The binder covers a largely nonpolar surface of the 16S rRNA processing protein RimM from Actinomycetota, formed by strands, a short stretch of helix and nearby loops. Aliphatic side chains and prolines make up much of this surface, with a few acidic residues among them.

Target sequence, which may be a single domain of the protein: MLADGTYDAIVVDAADSEGTAVRLELTIVAGPHKGDVVAVRAEHLTMTAVETLGLPARLVVIDQRPEVVLEP

Starting design, an antibody Fv: VH: QVQLVQSGAEVKKPGASVKVSCKASGYTFQQYAIHWVRQAPGQGLEWVGWIYPPTGVPFYAQKFRGRVTMTRDTSISTAYMELSRLRSDDTAVYYCARPLGFKDWWTFGYWGRGTLVTVSS VL: QAVLTQPPSVSGAPGQRVTISCTGSSSNIGAGIAVHWYQQLPGTAPKLLIYGNNKRASGVPDRFSGSKSGTSASLAITGLQAEDEADYYCQSIDKSLIAAVFGGGTQLTVL

In silico complex, binder last:
Amino acid sequence: MLADGTYDAIVVDAADSEGTAVRLELTIVAGPHKGDVVAVRAEHLTMTAVETLGLPARLVVIDQRPEVVLEP
Amino acid sequence: QVQLVQSGAEVKKPGASVKVSCKASGYTFQQYAIHWVRQAPGQGLEWVGWIYPPTGVPFYAQKFRGRVTMTRDTSISTAYMELSRLRSDDTAVYYCARPLGFKDWWTFGYWGRGTLVTVSS
Amino acid sequence: QAVLTQPPSVSGAPGQRVTISCTGSSSNIGAGIAVHWYQQLPGTAPKLLIYGNNKRASGVPDRFSGSKSGTSASLAITGLQAEDEADYYCQSIDKSLIAAVFGGGTQLTVL
């Protein structure tokens, strides 16, 4: 379970989900949670799910709810 | 102009290590990964791995894990690939490459000219 | 062993059309993952030719085109010219390996 905060991550898996949503799996790349994998739902991507593999991301946890911001 | 300028050719003996450099210019170095791809003489292309410069986090193809180390120096916009415990079948041209764009992270849009590494006894 | 399969060589006369196939599996092209194509002239680095299955890179003439169907992709070159003589590689991502994967390359000879 991740505390609220922002975590640097990369996309390690992705699959299309219901509608236009994409399920992403992120691995945290630094700090005490390095190597942890977190699943998040992303919407309105301009890429196919598989094309997000390896992209840098920020995992933002607010009130125990993870959200993803794809970089740049 | 995006440019990737690589270090010069190397001749090494089996068991040695080699470190190849790739200096980027014409864009913000921290914006994109640097991929490494190799090509043995008369052979096809083989992906080695990538490094993301802001974090220094690398990802290596499974075949090379344990022998390859990718690093960078953001102050001089330079990525490095080091391969250890060299064997003769590591003889290849080693290319660095940059993604075409953020939406094309695995599309090798820009390439260095390559660094020939020859491993012979 | 290349992950993607290409014919080792193809040939054509000037002005003709040639195609180069690229066959993958359900863990790469068959998973809906895009295919990219590179041209490699002798003694030079690869150059991006086609990306996202069918988009031409900057400066690439419209006689080069790409397509994808099922687990396979195809590069077509029409109006073949002598300077098209090169090696051509397809490339994709493999979900299982989490890696860029290439075809073995196709040597195009212009007769």

Binder residues are marked HC for the heavy chain or LC for the light chain, and unmarked residues belong to the target. Numbering runs sequentially along each chain. All structures and changes in binding described here are computed, not measured.

The first variant replaces I with F at LC position 93, in CDR-L3. All told, it is predicted to bind the target more strongly than the starting design. LC I93 has no consistent contact with the target, whereas LC F93 rests against L53 and G54. Glycine leaves the backbone exposed, and the larger, flat ring probably spans a gap that isoleucine cannot. Elsewhere, HC K103 gains a hydrogen bond to the T46 backbone and LC I33 reaches L53, while HC V57 loses V29. The replacement is carried forward.

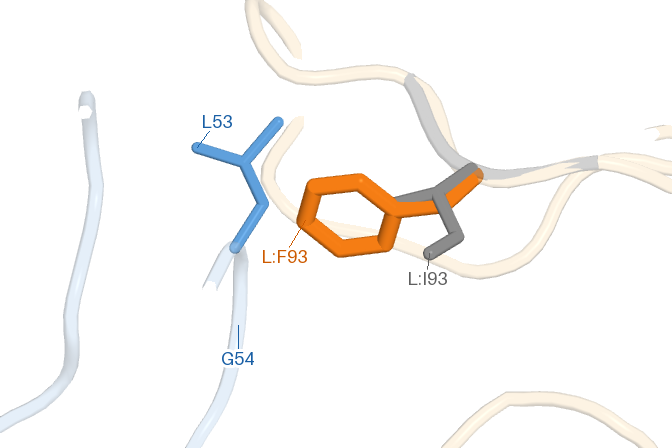
I to F at LC position 93 beside target L53 and G54, with the old binder laid onto the new pose, the old side chain gray, the new one orange and target residues blue. The close-ups each come from a single predicted structure, whose polar contacts are dashed; the text follows the consensus of the predictions, so the two can differ.

The next variant combines Y to A at HC position 52 with I to R at LC position 33. It is expected to be far less able to bind than the best design so far. Beforehand, HC Y52 in CDR-H2 lies against P56 and E71, and LC I33 in CDR-L1 against V50 and L53. The variant cannot be placed reliably on the target. Removing an aromatic ring and bringing a charge to a nonpolar patch are both plausible causes, and neither replacement is kept.

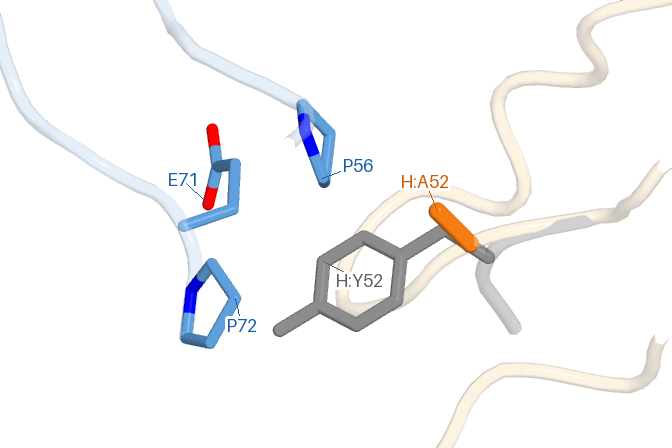
Y to A at HC position 52, overlaid on the earlier pose near target P56, E71 and P72.

Put simply, V to M at HC position 57 makes the binder stick more tightly in the prediction. In the best design so far, this CDR-H2 valine contacts D8. Methionine retains that contact and also reaches P56, which HC Y52 gives up. A longer, flexible nonpolar chain seems better able to extend to the proline ring. This variant becomes the best design so far.

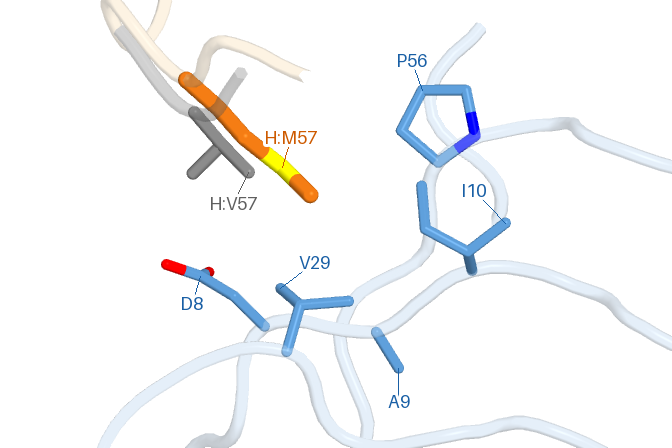
V to M at HC position 57, with target D8, A9, I10, V29 and P56.

For M to K at HC position 57 together with W to H at HC position 105, the computed binding verdict is strongly unfavorable. HC M57 ordinarily meets D8 and P56, while HC W105 in CDR-H3 covers L55, P56 and P72. No dependable bound arrangement emerges for the variant. Both replacements put more polar groups near P56, and histidine also offers less surface than tryptophan, but their effects cannot be separated. Both are dropped.

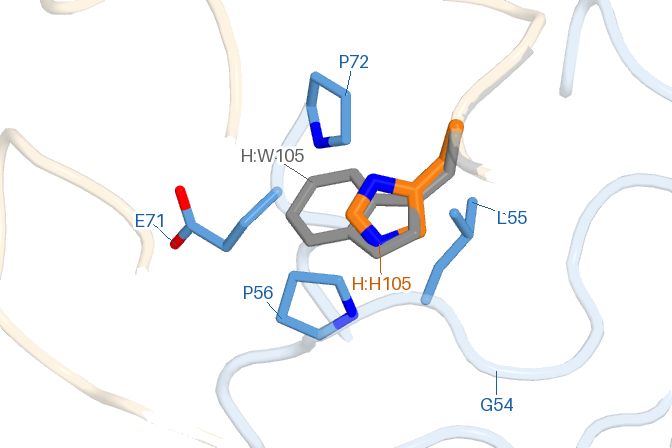
W to H at HC position 105, overlaid on the earlier pose near target L55, P56 and P72.

With W to I at HC position 106, predicted binding goes down sharply. Both side chains contact G54 from CDR-H3, and the variant even adds contacts between HC Y52 and P56, HC F102 and M47, and LC K95 and D13. The contacts therefore do not explain the drop. A broad, flat ring may simply fit over glycine better than a branched chain does. HC W106 stays.

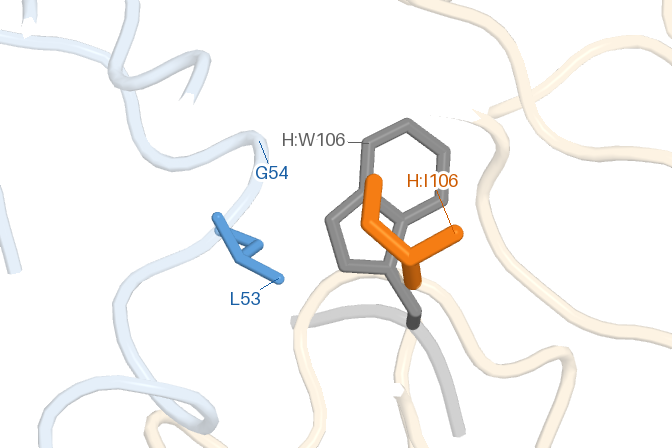
W to I at HC position 106, beside target L53 and G54.

The variant pairing F to I at HC position 102 with I to L at LC position 98 is, all told, predicted to bind more strongly. In CDR-H3, HC F102 lies against P72, whereas HC I102 only grazes M47. In CDR-L3, LC L98 contacts V12 just as isoleucine does. HC Y52 gains a hydrogen bond to the E71 backbone, and HC M57 loses D8. The new hydrogen bond may contribute, but neither replacement can be credited alone. Both are carried forward.

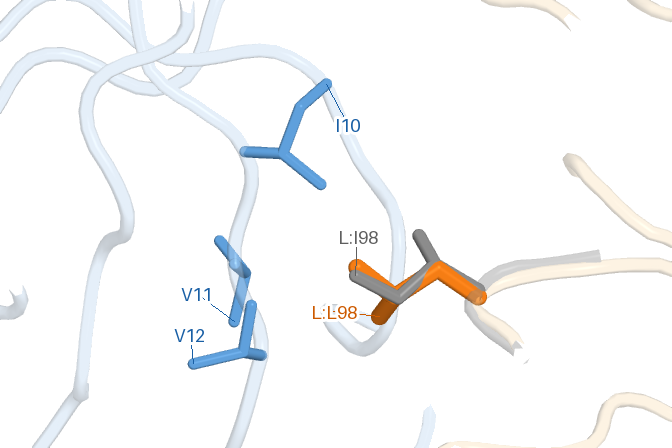
I to L at LC position 98, beside target I10, V11 and V12.

Combining G to M at LC position 32 with K to R at LC position 95 is expected to leave the binder much less able to bind. LC position 32, in CDR-L1, makes only marginal contact with V50 in either form, and arginine preserves the salt bridge from CDR-L3 to D13. However, the binder shifts on the target, and HC K103 loses its hydrogen bond to the T46 backbone along with its packing against T46 and M47. Added bulk at either position could cause that shift. The pair is not kept.

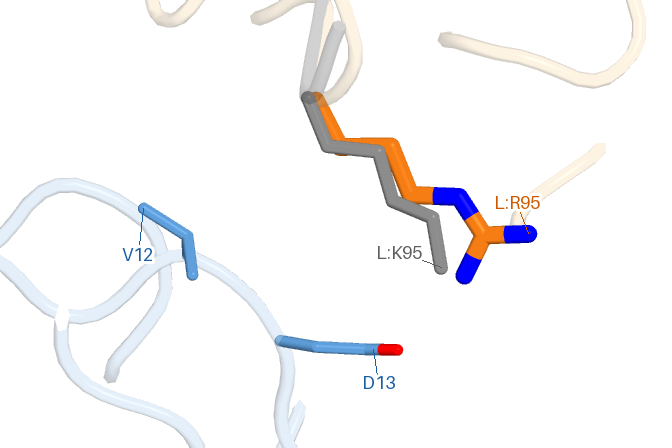
K to R at LC position 95, beside target V12 and D13.

W to I at HC position 50 makes the modelled binder stick far less tightly. HC W50, in CDR-H2, spans I10 and P56, while isoleucine makes no lasting contact with the target. The hydrogen bond from HC Y52 to E71 and the packing of HC K103 against T46 also disappear. Nonpolar character alone appears insufficient here without the reach of the large ring, and tryptophan is retained.

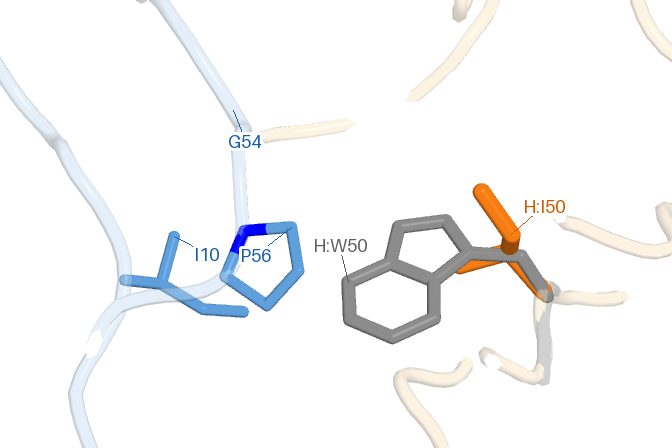
W to I at HC position 50, with target I10, G54 and P56.

For Y to R at HC position 52, the predicted verdict on binding is strongly unfavorable. HC Y52 lies along E71 and hydrogen bonds to its backbone, and the arginine variant has no trustworthy placement. A positive charge might seem a natural partner for glutamate, but this site apparently prefers a rigid ring that can both pack and bond to the main chain. That reading also fits the earlier paired variant with alanine here. Tyrosine stays.

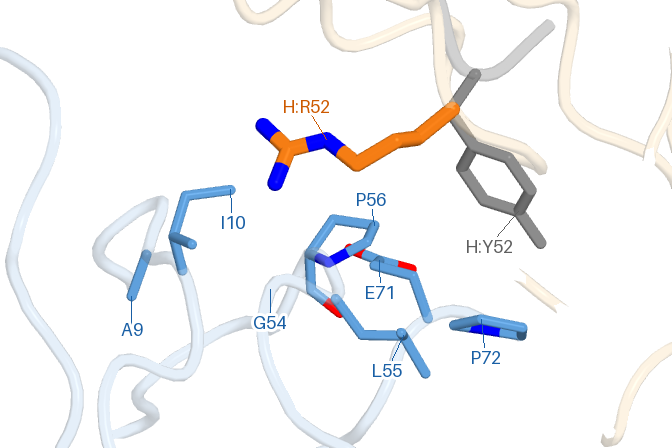
Y to R at HC position 52, overlaid on the earlier pose near target I10, P56, E71 and P72.

With M to I at HC position 57, computed binding falls steeply. In the best design so far, HC M57 nestles among I10, V29 and P56. With isoleucine, the complex is too uncertain for contacts to be assigned. Isoleucine and valine both branch close to the backbone and both fare worse than methionine, suggesting a need for a long, unbranched nonpolar chain. Methionine is retained.

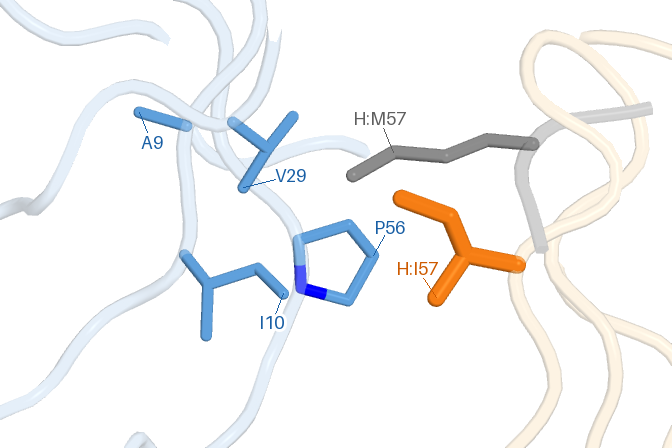
M to I at HC position 57, overlaid on the earlier pose near target A9, I10, V29 and P56.

Overall, the variant with I to V at LC position 33 is predicted to bind about as strongly as the best design so far. LC I33 sits against L53, whereas the shorter valine just brushes V50 and L53. LC K95 picks up a contact with L53, which may offset the looser fit. With no clear gain, the replacement is not carried forward.

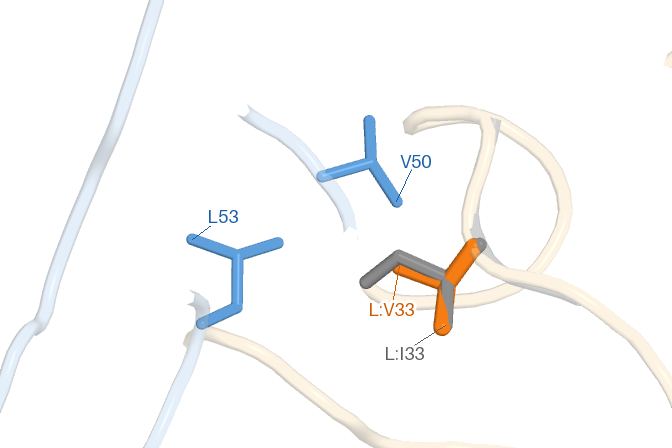
I to V at LC position 33, beside target V50 and L53.

W to S at HC position 105 is expected to leave the binder far less able to bind. Tryptophan covers L55, P56 and P72, but serine keeps only a glancing contact with L55. HC Y52 regains P56, evidently without making up the difference. A small polar side chain probably leaves too much of this nonpolar patch uncovered, and the replacement is dropped.

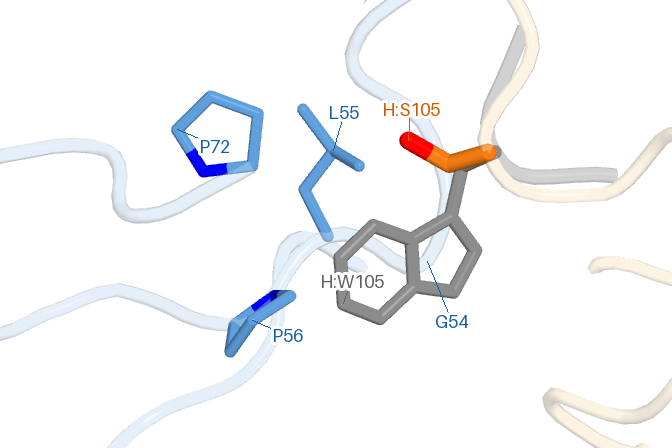
W to S at HC position 105, with target G54, L55, P56 and P72.

W to F at HC position 105 makes the binder stick much less tightly in the prediction. The variant settles into no reliable position, so it is unclear whether phenylalanine reaches L55, P56 or P72. Together with the serine variant, this suggests that the patch needs the full size and shape of tryptophan, beyond aromatic character alone. HC W105 stays.

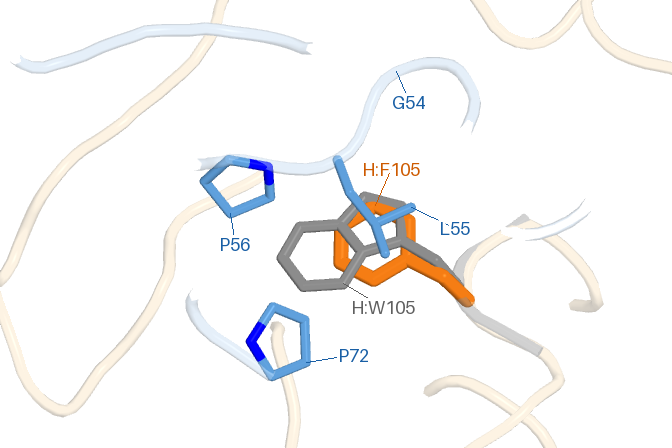
W to F at HC position 105, overlaid on the earlier pose near target G54, L55, P56 and P72.

For F to I at HC position 59, the modelled binding verdict is strongly unfavorable. Either side chain contacts I10 from CDR-H2, so the local contacts do not account for the result. Farther away, HC Y52 gains P56, while HC K103 loses its packing against T46 and M47. The ring may help seat the binder at an angle that keeps CDR-H3 engaged. Phenylalanine is retained.

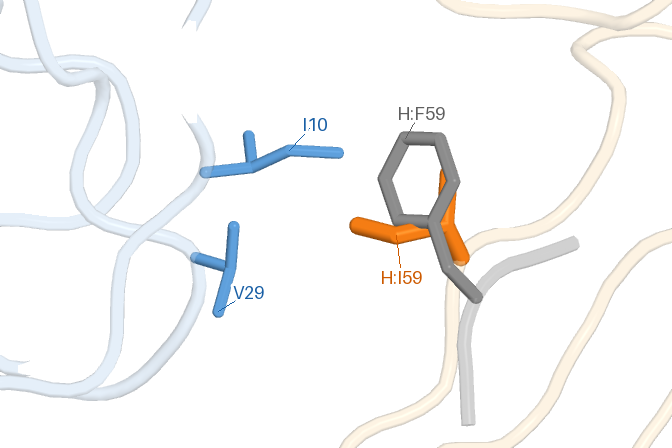
F to I at HC position 59, beside target I10 and V29.

With K to V at LC position 95, predicted binding goes down by a wide margin. LC K95 forms a salt bridge with D13 that the short, uncharged valine cannot make, and the variant's placement on the target is unresolved. The charge pair likely helps anchor the light chain, and lysine stays.

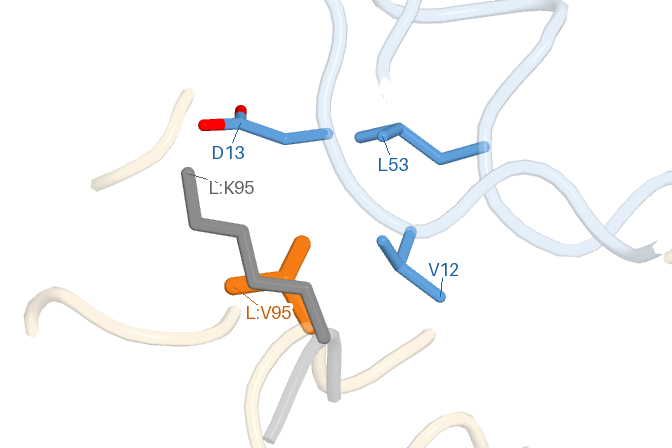
K to V at LC position 95, with target V12, D13 and L53.

The variant with F to L at LC position 93 and L to P at LC position 98 is, all told, predicted to bind far more weakly. LC L93 keeps the contact with L53 but loses G54, and LC P98 only skims V12, against which leucine fits closely. HC K103 also loses M47. Both replacements reduce CDR-L3 packing, and proline may constrain the loop, so either could be responsible. Neither is kept.

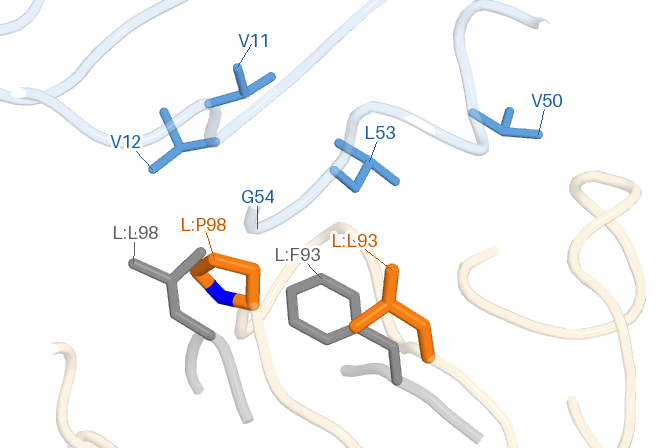
F to L at LC position 93 and L to P at LC position 98, with target V11, V12, V50, L53 and G54.

The best design overall carries V to M at HC position 57, F to I at HC position 102, I to F at LC position 93 and I to L at LC position 98. It is predicted to bind far better than the starting design, with moderate confidence in the modelled interface.

Final design: VH: QVQLVQSGAEVKKPGASVKVSCKASGYTFQQYAIHWVRQAPGQGLEWVGWIYPPTGMPFYAQKFRGRVTMTRDTSISTAYMELSRLRSDDTAVYYCARPLGIKDWWTFGYWGRGTLVTVSS VL: QAVLTQPPSVSGAPGQRVTISCTGSSSNIGAGIAVHWYQQLPGTAPKLLIYGNNKRASGVPDRFSGSKSGTSASLAITGLQAEDEADYYCQSFDKSLLAAVFGGGTQLTVL

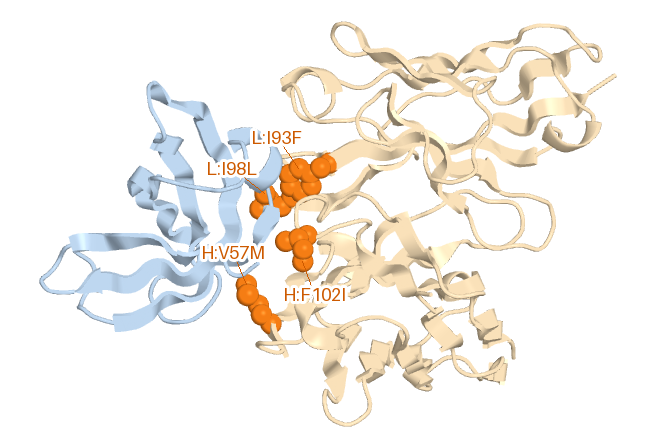
The whole final complex, with the target pale blue, the binder pale orange and the side chains that differ from the start as orange spheres.

On this target, the predictions favor broad aromatic side chains over the nonpolar surface: HC W50 and HC F59 on I10, HC W105 across L55, P56 and P72, and HC W106 and LC F93 over G54. Aliphatic residues complete the fit, with a long, flexible HC M57 among I10, V29 and P56, LC L98 against V12, and either isoleucine or valine at LC position 33 near L53. HC I102 and LC L98 are supported only as a pair. The favored polar contacts are hydrogen bonds from HC Y52, HC K103 and HC W106 to the backbones of E71, T46 and L53, respectively, and the salt bridge from LC K95 to D13.

The predictions disfavor shrinking those aromatic side chains, even from tryptophan to phenylalanine at HC position 105. They also argue against a chain that branches near the backbone at HC position 57, arginine at HC position 52, loss of the positive charge at LC position 95, and enlarging LC positions 32 and 95 together.